The starting design was an 87-residue helical minibinder, modelled against a nuclear transport factor 2 family protein from the Terrabacteria group.

Starting design: MSEEEIKALQKRKFEELKKLLENLLANPSPMYFEYFIILAEKIIALGKDYDKEIDKLLKIMEERQDAKDVRVVKERVERAREARRRQ

Target: MSKETMARAQEGFRAWQSGDFATIEAMLDPLVEWRWFEPGDWDCHSRKDVMNRLRQRSAEGFARGELEFLDAGDDRVIVVAHPAEIGGEDWPSETATLITFSRGRVTTMQDYRTKQEALAAVS

Folding the sequences together gives this model.
């Protein structure tokens, strides 16, 4: 387990929750990828794209729910969210994002529709 | 679940779908599109009763949102309808 990798992920999320986008941007590799649940037009292929996406999702209230952080090994963290806690039973009960760090910066984020899908991806 | 309970559930979910559309139109993001899709899929899985009403919402979306985003939504809706037909 890398305590520093887990702490970096939690720091980034707290910064997002507080609107500190400068801190988040500094954590991202310039060529960071944020891959949607399925490959396509909603994938982000740059730090600029990711920052735009983070600002959009801040308006959704996603960051205000309880989050679970899981050590996924190899400088990876899985963040599990529970959208239904914010928007009610018609929103998804969970989503997950696999975050990969390299040299202290986020290089990849991959969205999964469930915690189990994210866990399966790293086993 | 009775037919009456299913119809009541579809109606309640459709009212929430309209609210999600309002959110999406005010603050478009891929996640609001995904939430809309997921709820639409649930309504479709319950039966055909709201197919025309969902199409009306898709038309509103098509008139006001980026064509690429709307294409994703329409493709997911069609997949859900095809899946229902195969049951």
């Amino acid at each position: 387990m890398s305590k520093e990798t887990m702490a970096r992920a939690q720091e980034g999320f707290r910064a997002w929750q507080s609107g500190d986008f400068a801190t988040i941007e500094a954590m991202l590799d310039p060529l960071v990828e944020w891959r949607w649940f399925e490959p396509g037009d909603w994938d982000c292929h740059s730090r600029k794209d990711v920052m735009n996406r983070l600002r959009q999702r801040s308006a959704e209230g996603f960051a205000r729910g309880e989050l679970e952080f899981l050590d996924a090994g190899d400088d990876r963290v899985i963040v599990v969210a529970h959208p239904a806690e914010i928007g009610g039973e018609d929103w998804p009960s969970e989503t997950a994002t696999l975050i990969t760090f390299s040299r202290g910066r986020v290089t990849t984020m991959q969205d999964y529709r469930t915690k189990q899908e994210a866990l399966a991806a790293v086993s | 679940m009775s037919e009456e309970e299913i119809k009541a559930l579809q109606k309640r979910k459709f009212e929430e779908l309209k609210k999600l559309l309002e959110n999406l139109l005010a603050n478009p993001s891929p996640m609001y599109f995904e939430y809309f899709i997921i709820l639409a899929e649930k309504i479709i899985a319950l039966g055909k009763d709201y197919d025309k009403e969902i199409d009306k919402l898709l038309k509103i979306m098509e008139e006001r949102q980026d064509a690429k985003d709307v294409r994703v939504v329409k493709e997911r809706v069609e997949r859900a309808r095809e899946a229902r037909r195969r049951q």

Binder helix 2 lay across an aromatic surface formed by the target's W36, F37, W42 and W91, with binder E34 forming a salt bridge to target R113. On helix 1, R12 and K13 paired with the target's acidic loop at E89 and D90. The loop before helix 2 met target Q56 and E60, while helix 4 rested against target D41 and W42.

Every structure and binding outcome here was computed, and none was measured. Each step edited the template, meaning the best binder so far.

Step 1 combined E16K and Y35H. Binder E16 had sat near the like charge of target D90, and Y35 had packed against target P83, W91 and P92. The pair seemed highly unfavorable to predicted binding, and no reliable pose emerged. Histidine may have covered that nonpolar patch poorly, although its effect could not be separated from the lysine's.

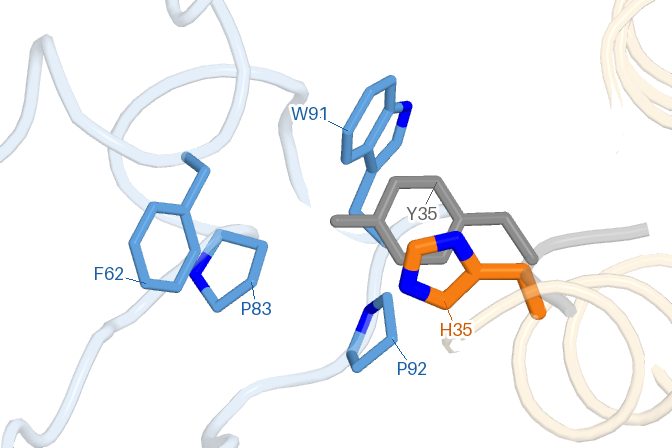
Y35H near target F62, P83, W91 and P92, with the old side chain gray, the new one orange and target residues blue. Dashes in these pictures mark polar contacts in a single prediction; only those that persist from model to model count as bonds in the text.

Step 2 made F33G and K68R, whose old side chains had rested on target W42 and D41, respectively. After these edits, predicted affinity was lower. G33 hardly reached W42, while R68 hydrogen-bonded to the backbone of target D41 and D43. The pose shifted, and binder R12 lost its salt bridges. Glycine removes packing surface and tends to loosen helices, which may have outweighed the new bonds.

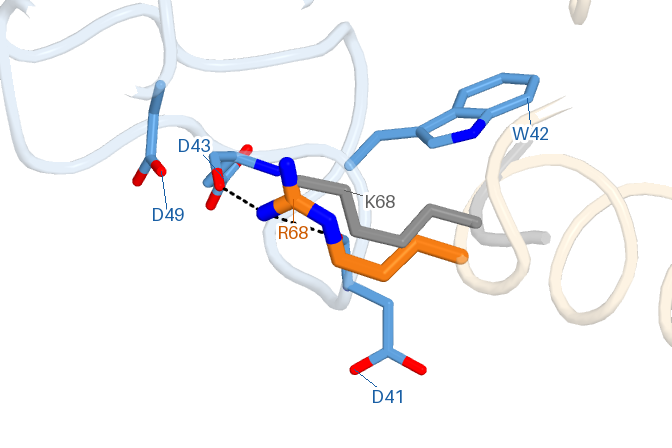
K68R near target D41, W42 and D43, with the old binder laid onto the new pose.

Step 3 tried Y32L, replacing a helix 2 tyrosine that lay against target E60 and W91. The model suggested that affinity stayed about where it was. Leucine kept only the E60 contact, so the ring seemed dispensable. The template was unchanged.

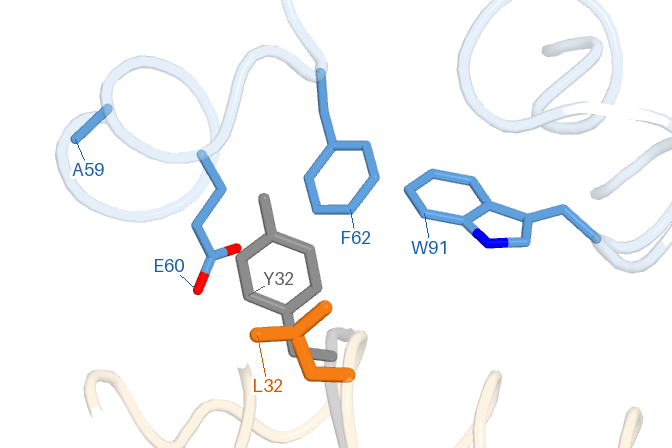
Y32L near target E60, F62 and W91.

Step 4 was E34D. The glutamate had packed against target W36 and F37 while pairing with R113. The edit appeared to impair predicted binding severely, leaving no trustworthy pose. Aspartate keeps the charge but is one carbon shorter, and it may have fitted these partners poorly in this particular template.

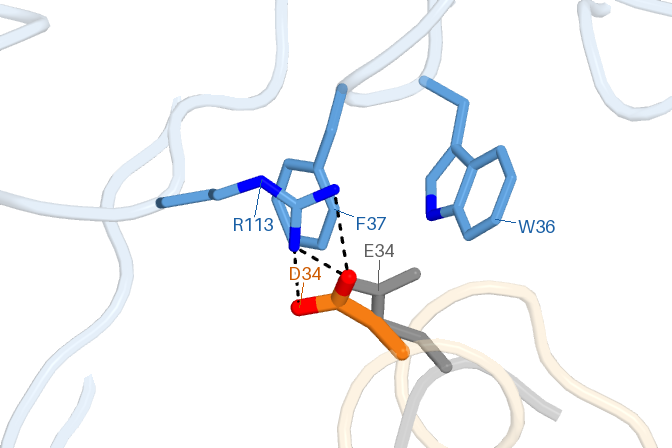
E34D near target W36, F37 and R113.

Step 5 introduced M31Q, where the methionine had touched target W36 and F37. It seemed inconsequential for predicted binding and was not kept. Glutamine lay against target W36, R57 and F62, suggesting that this site could accept a polar side chain.

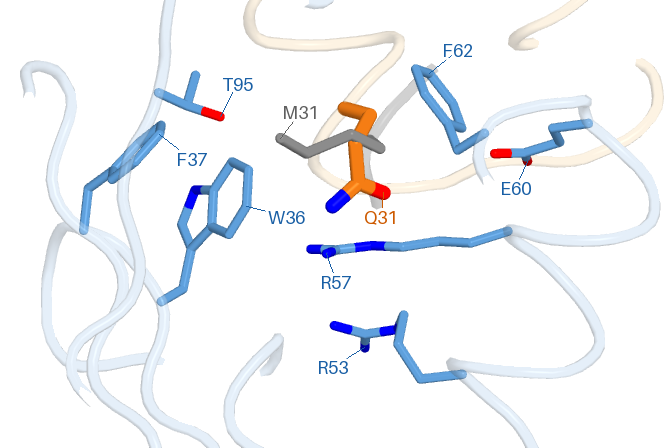
M31Q near target W36, F37, R57 and F62.

Step 6 made R79F on helix 4, where the arginine had no consistent contact with the target. Afterward, predicted affinity was lower, and the binder could not be placed with confidence. No lost contact explained this result.

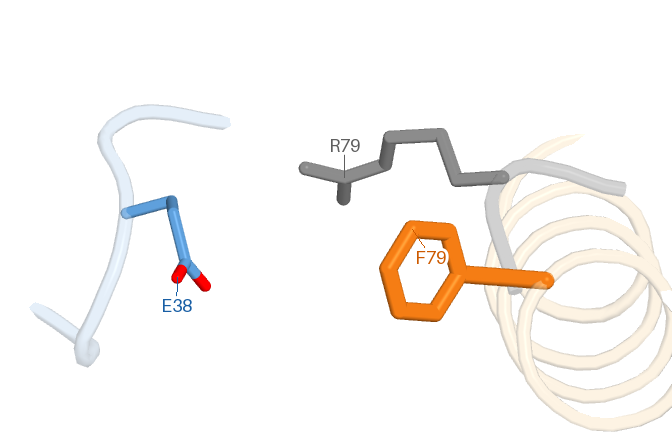
R79F near target E38.

Step 7 tested L20H, at a helix 1 leucine that packed against target W91. The model suggested much lower affinity and gave no dependable pose. A polar ring may have disturbed the nonpolar packing here, either against the target or within the binder.

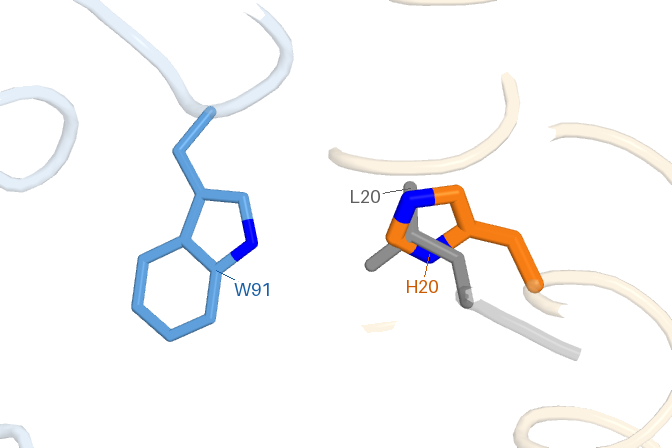
L20H near target W91.

Step 8 placed L25P in the loop before helix 2, where the leucine had made no lasting target contact. The edit appeared to improve predicted binding greatly, and this design became the template. P25 packed against target E60. Binder N27 gained hydrogen bonds to target Q56 and S29 gained a backbone hydrogen bond with E60, although L20 left W91. Proline restricts the backbone, and it probably held the loop in a shape suited to this target helix.

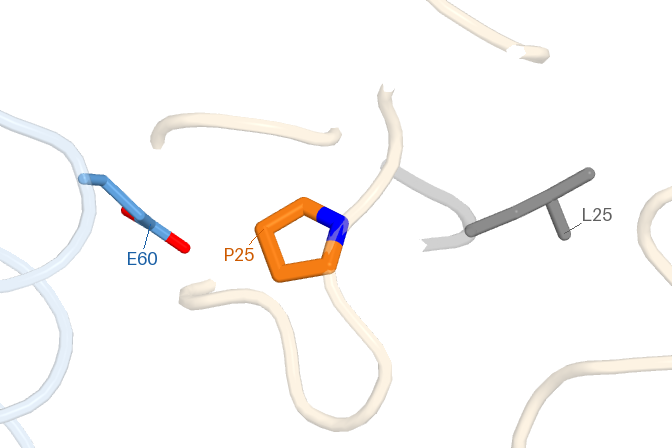
L25P near target E60, with the old binder laid onto the new pose.

Step 9 reversed two charges with K13E and E34R. Binder K13 had paired with target D90, and E34 with target R113 alongside W36 and F37. In the template, the combination seemed strongly unfavorable to predicted binding. No convincing pose remained. Each edit would replace an attraction with a repulsion, so either could have been responsible.

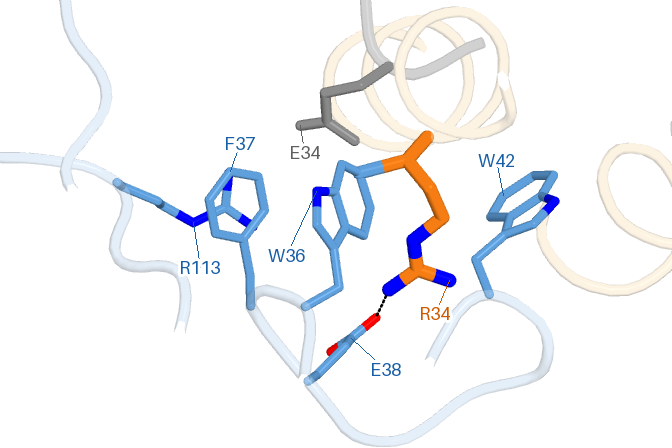
E34R near target W36, F37 and R113.

Step 10 paired M31L with R76L. Binder M31 now touched target W36, F37, R57 and F62, while R76 sat near the like charge of target R113. After these edits, predicted affinity was far lower. L31 kept only R57 and F62, L76 merely grazed target E38, and binder N27 lost a hydrogen bond to Q56. Branched leucine may have fitted position 31 poorly, but the two edits were not separated.

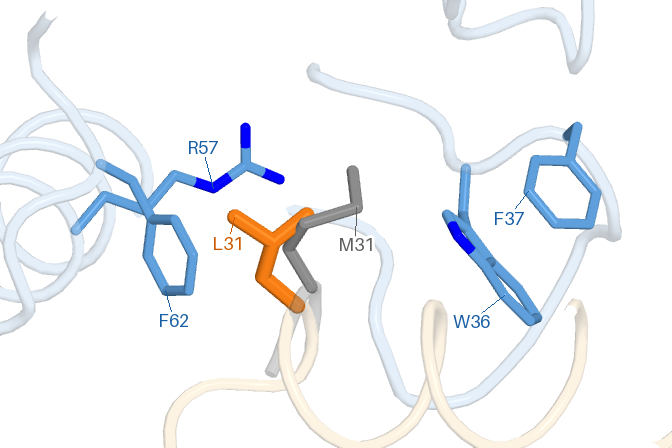
M31L near target W36, F37, R57 and F62.

Step 11 brought Y32L and E34D together. In this template, Y32 lay against target E60 and F62, and E34 still met target W36, F37 and R113. The model suggested higher affinity, and both edits were carried forward. L32 added a contact with target W91, while D34 gave up F37 but kept W36 and the R113 salt bridge. Neither edit had helped alone in the starting design. The proline-containing loop, or the smaller neighbor at 32, may have let helix 2 settle where the shorter acid could reach its partner.

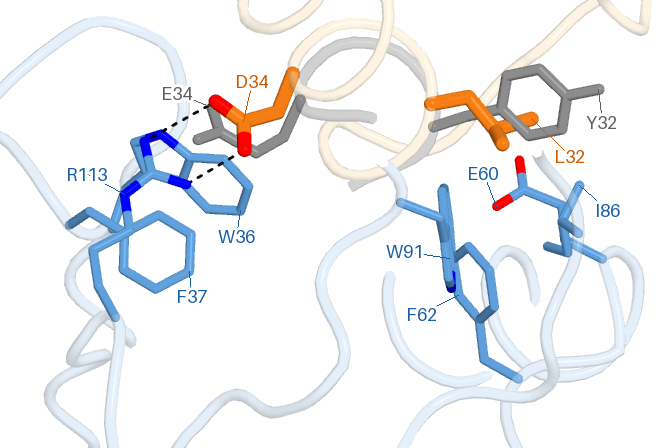
Y32L and E34D near target W36, E60, F62, W91 and R113.

Step 12 made P30E and L32P. Binder P30 had nestled among target W36, W42 and R53, and L32 against target E60, F62 and W91. The edits appeared to impair predicted binding badly, and no credible pose was found. Proline suits the very start of a helix but is more disruptive further in, so moving it may have distorted helix 2 as well as removing nonpolar contacts.

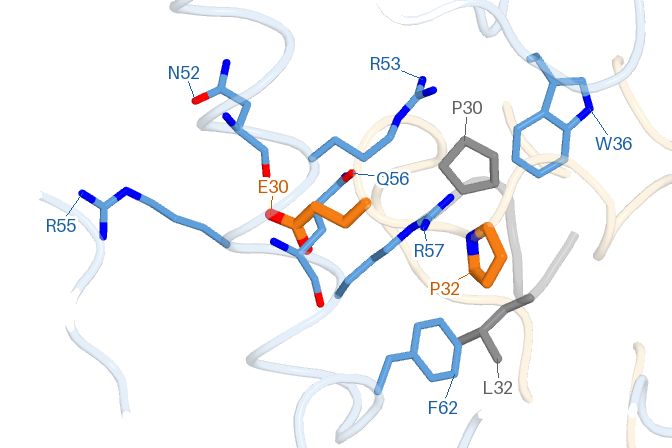
P30E and L32P near target W36, R53, R57 and F62, with the variant laid onto the earlier design's pose.

Step 13 tried A26P, at a loop alanine with no regular target contact. It seemed to make little difference to predicted binding and was left out. P26 also stayed clear of the target, and the loop perhaps had little to gain from further stiffening.

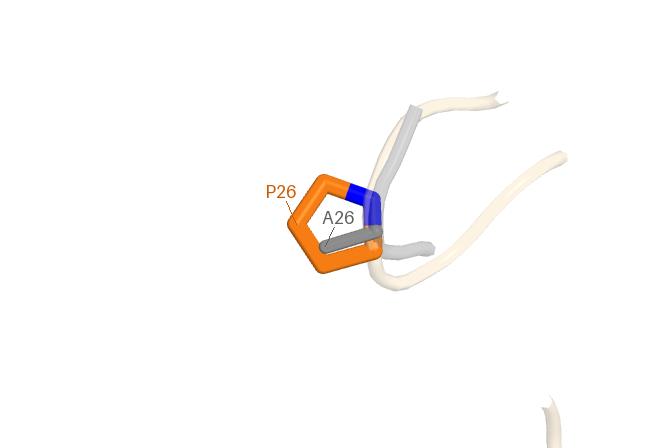
A26P, with no target residue close enough to be drawn.

Step 14 was Q65Y, at another loop position without a steady target partner. After the edit, predicted affinity was about the same, and the template stood. The tyrosine found no partner either, probably because it lay too far from the target.

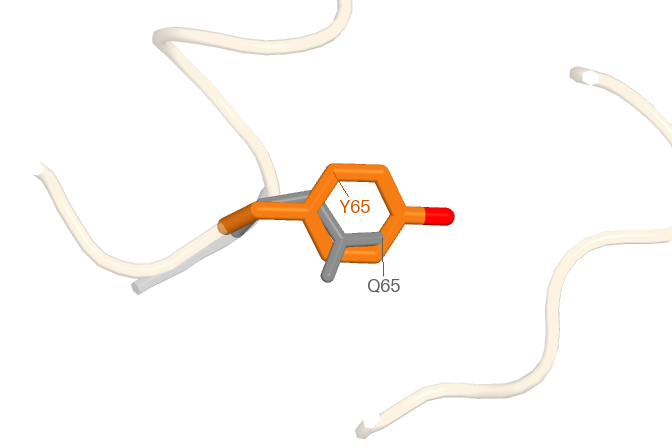
Q65Y, with no target residue close enough to be drawn.

Step 15 made N27H, where the asparagine had formed both backbone and side-chain hydrogen bonds with target Q56. The model suggested essentially unchanged affinity, so N27 stayed. Histidine retained the backbone bond, which implied that the loop's position mattered more than this side chain.

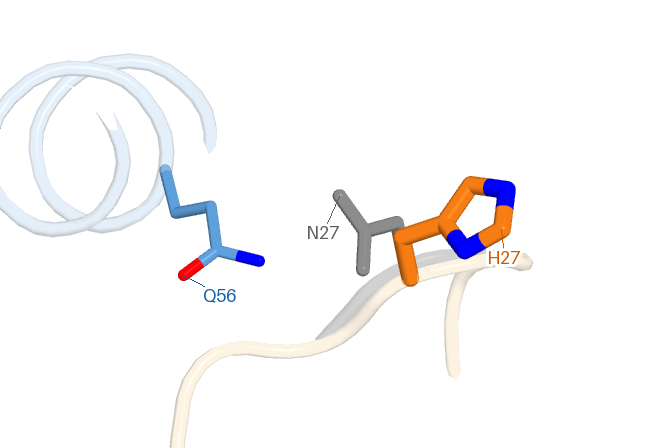
N27H near target Q56.

Step 16 introduced M31D, where the methionine now lay against target W36, R57 and F62. The edit appeared to improve predicted binding and entered the template. D31 kept the W36 and F62 contacts and formed a salt bridge with R57. Nearby, binder Y35 gained contact with F62, and the pairings along helix 1 rearranged. The charge probably helped, since neutral glutamine had reached the same target residues in an earlier template without benefit.

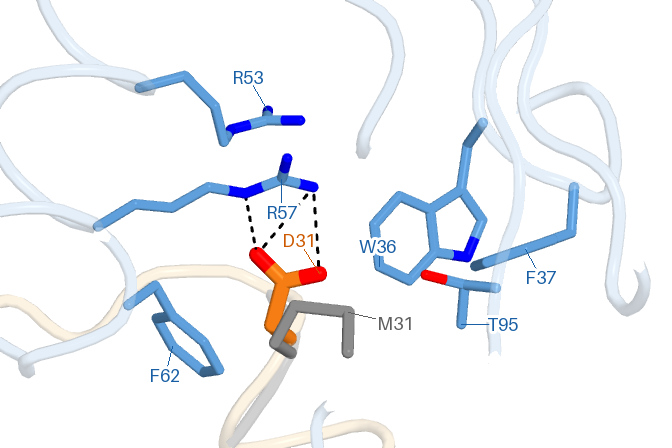
M31D near target W36, R57 and F62.

Step 17 combined D31L and D34E. Both aspartates had touched target W36, with D31 paired to target R57 and D34 to R113. The edits seemed unfavorable to predicted binding and were dropped. E34 kept its salt bridge and regained target F37, but L31 could only pack against R57, and binder L32 lost target W91. Losing the R57 pairing was a plausible cause, though this step did not isolate it.

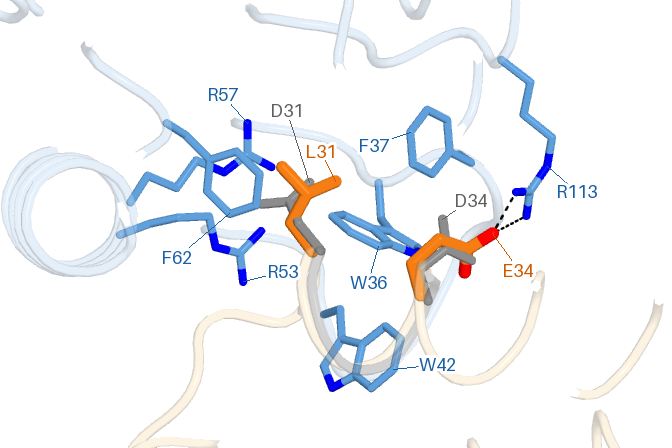
D31L and D34E near target W36, F37, R57, F62 and R113.

The best design was the one from step 16, carrying L25P, M31D, Y32L and E34D. Its modelled interface was confident, and its predicted binding was far better than that of the start.

Final design: MSEEEIKALQKRKFEELKKLLENLPANPSPDLFDYFIILAEKIIALGKDYDKEIDKLLKIMEERQDAKDVRVVKERVERAREARRRQ

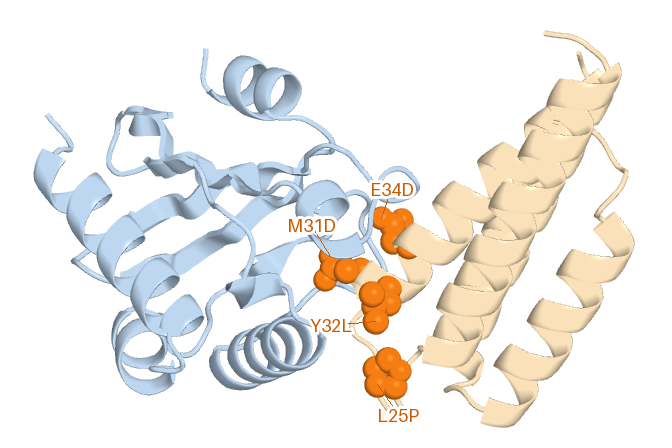
The whole final complex, with the target pale blue, the binder pale orange and side chains that differ from the start as orange spheres.

For this target, the predictions favored a helix that covered the aromatic surface and offered acids to the arginines beside it. Binder P30, L32, F33 and Y35 supplied nonpolar packing against target W36, W42, F62 and W91. Position 31 did best as an aspartate facing target R57. Position 34 held an acid facing R113 in every template, with aspartate favored only alongside P25 and L32. Proline at 25 gave the largest predicted gain, apparently by presenting the loop to target Q56 and E60. At the edges, basic R12 and K13 met the target's E89 and D90 loop, and R71 met its D41.

The predictions disfavored L20H and R79F individually. They also disfavored paired edits that reversed the charges at 13 and 34, put leucine at 31, moved the proline from 30 to 32, or shrank the aromatic side chain at 33 or 35, although no single edit in those pairs could be blamed. The substitutions tried at 26, 27 and 65 offered no predicted gain.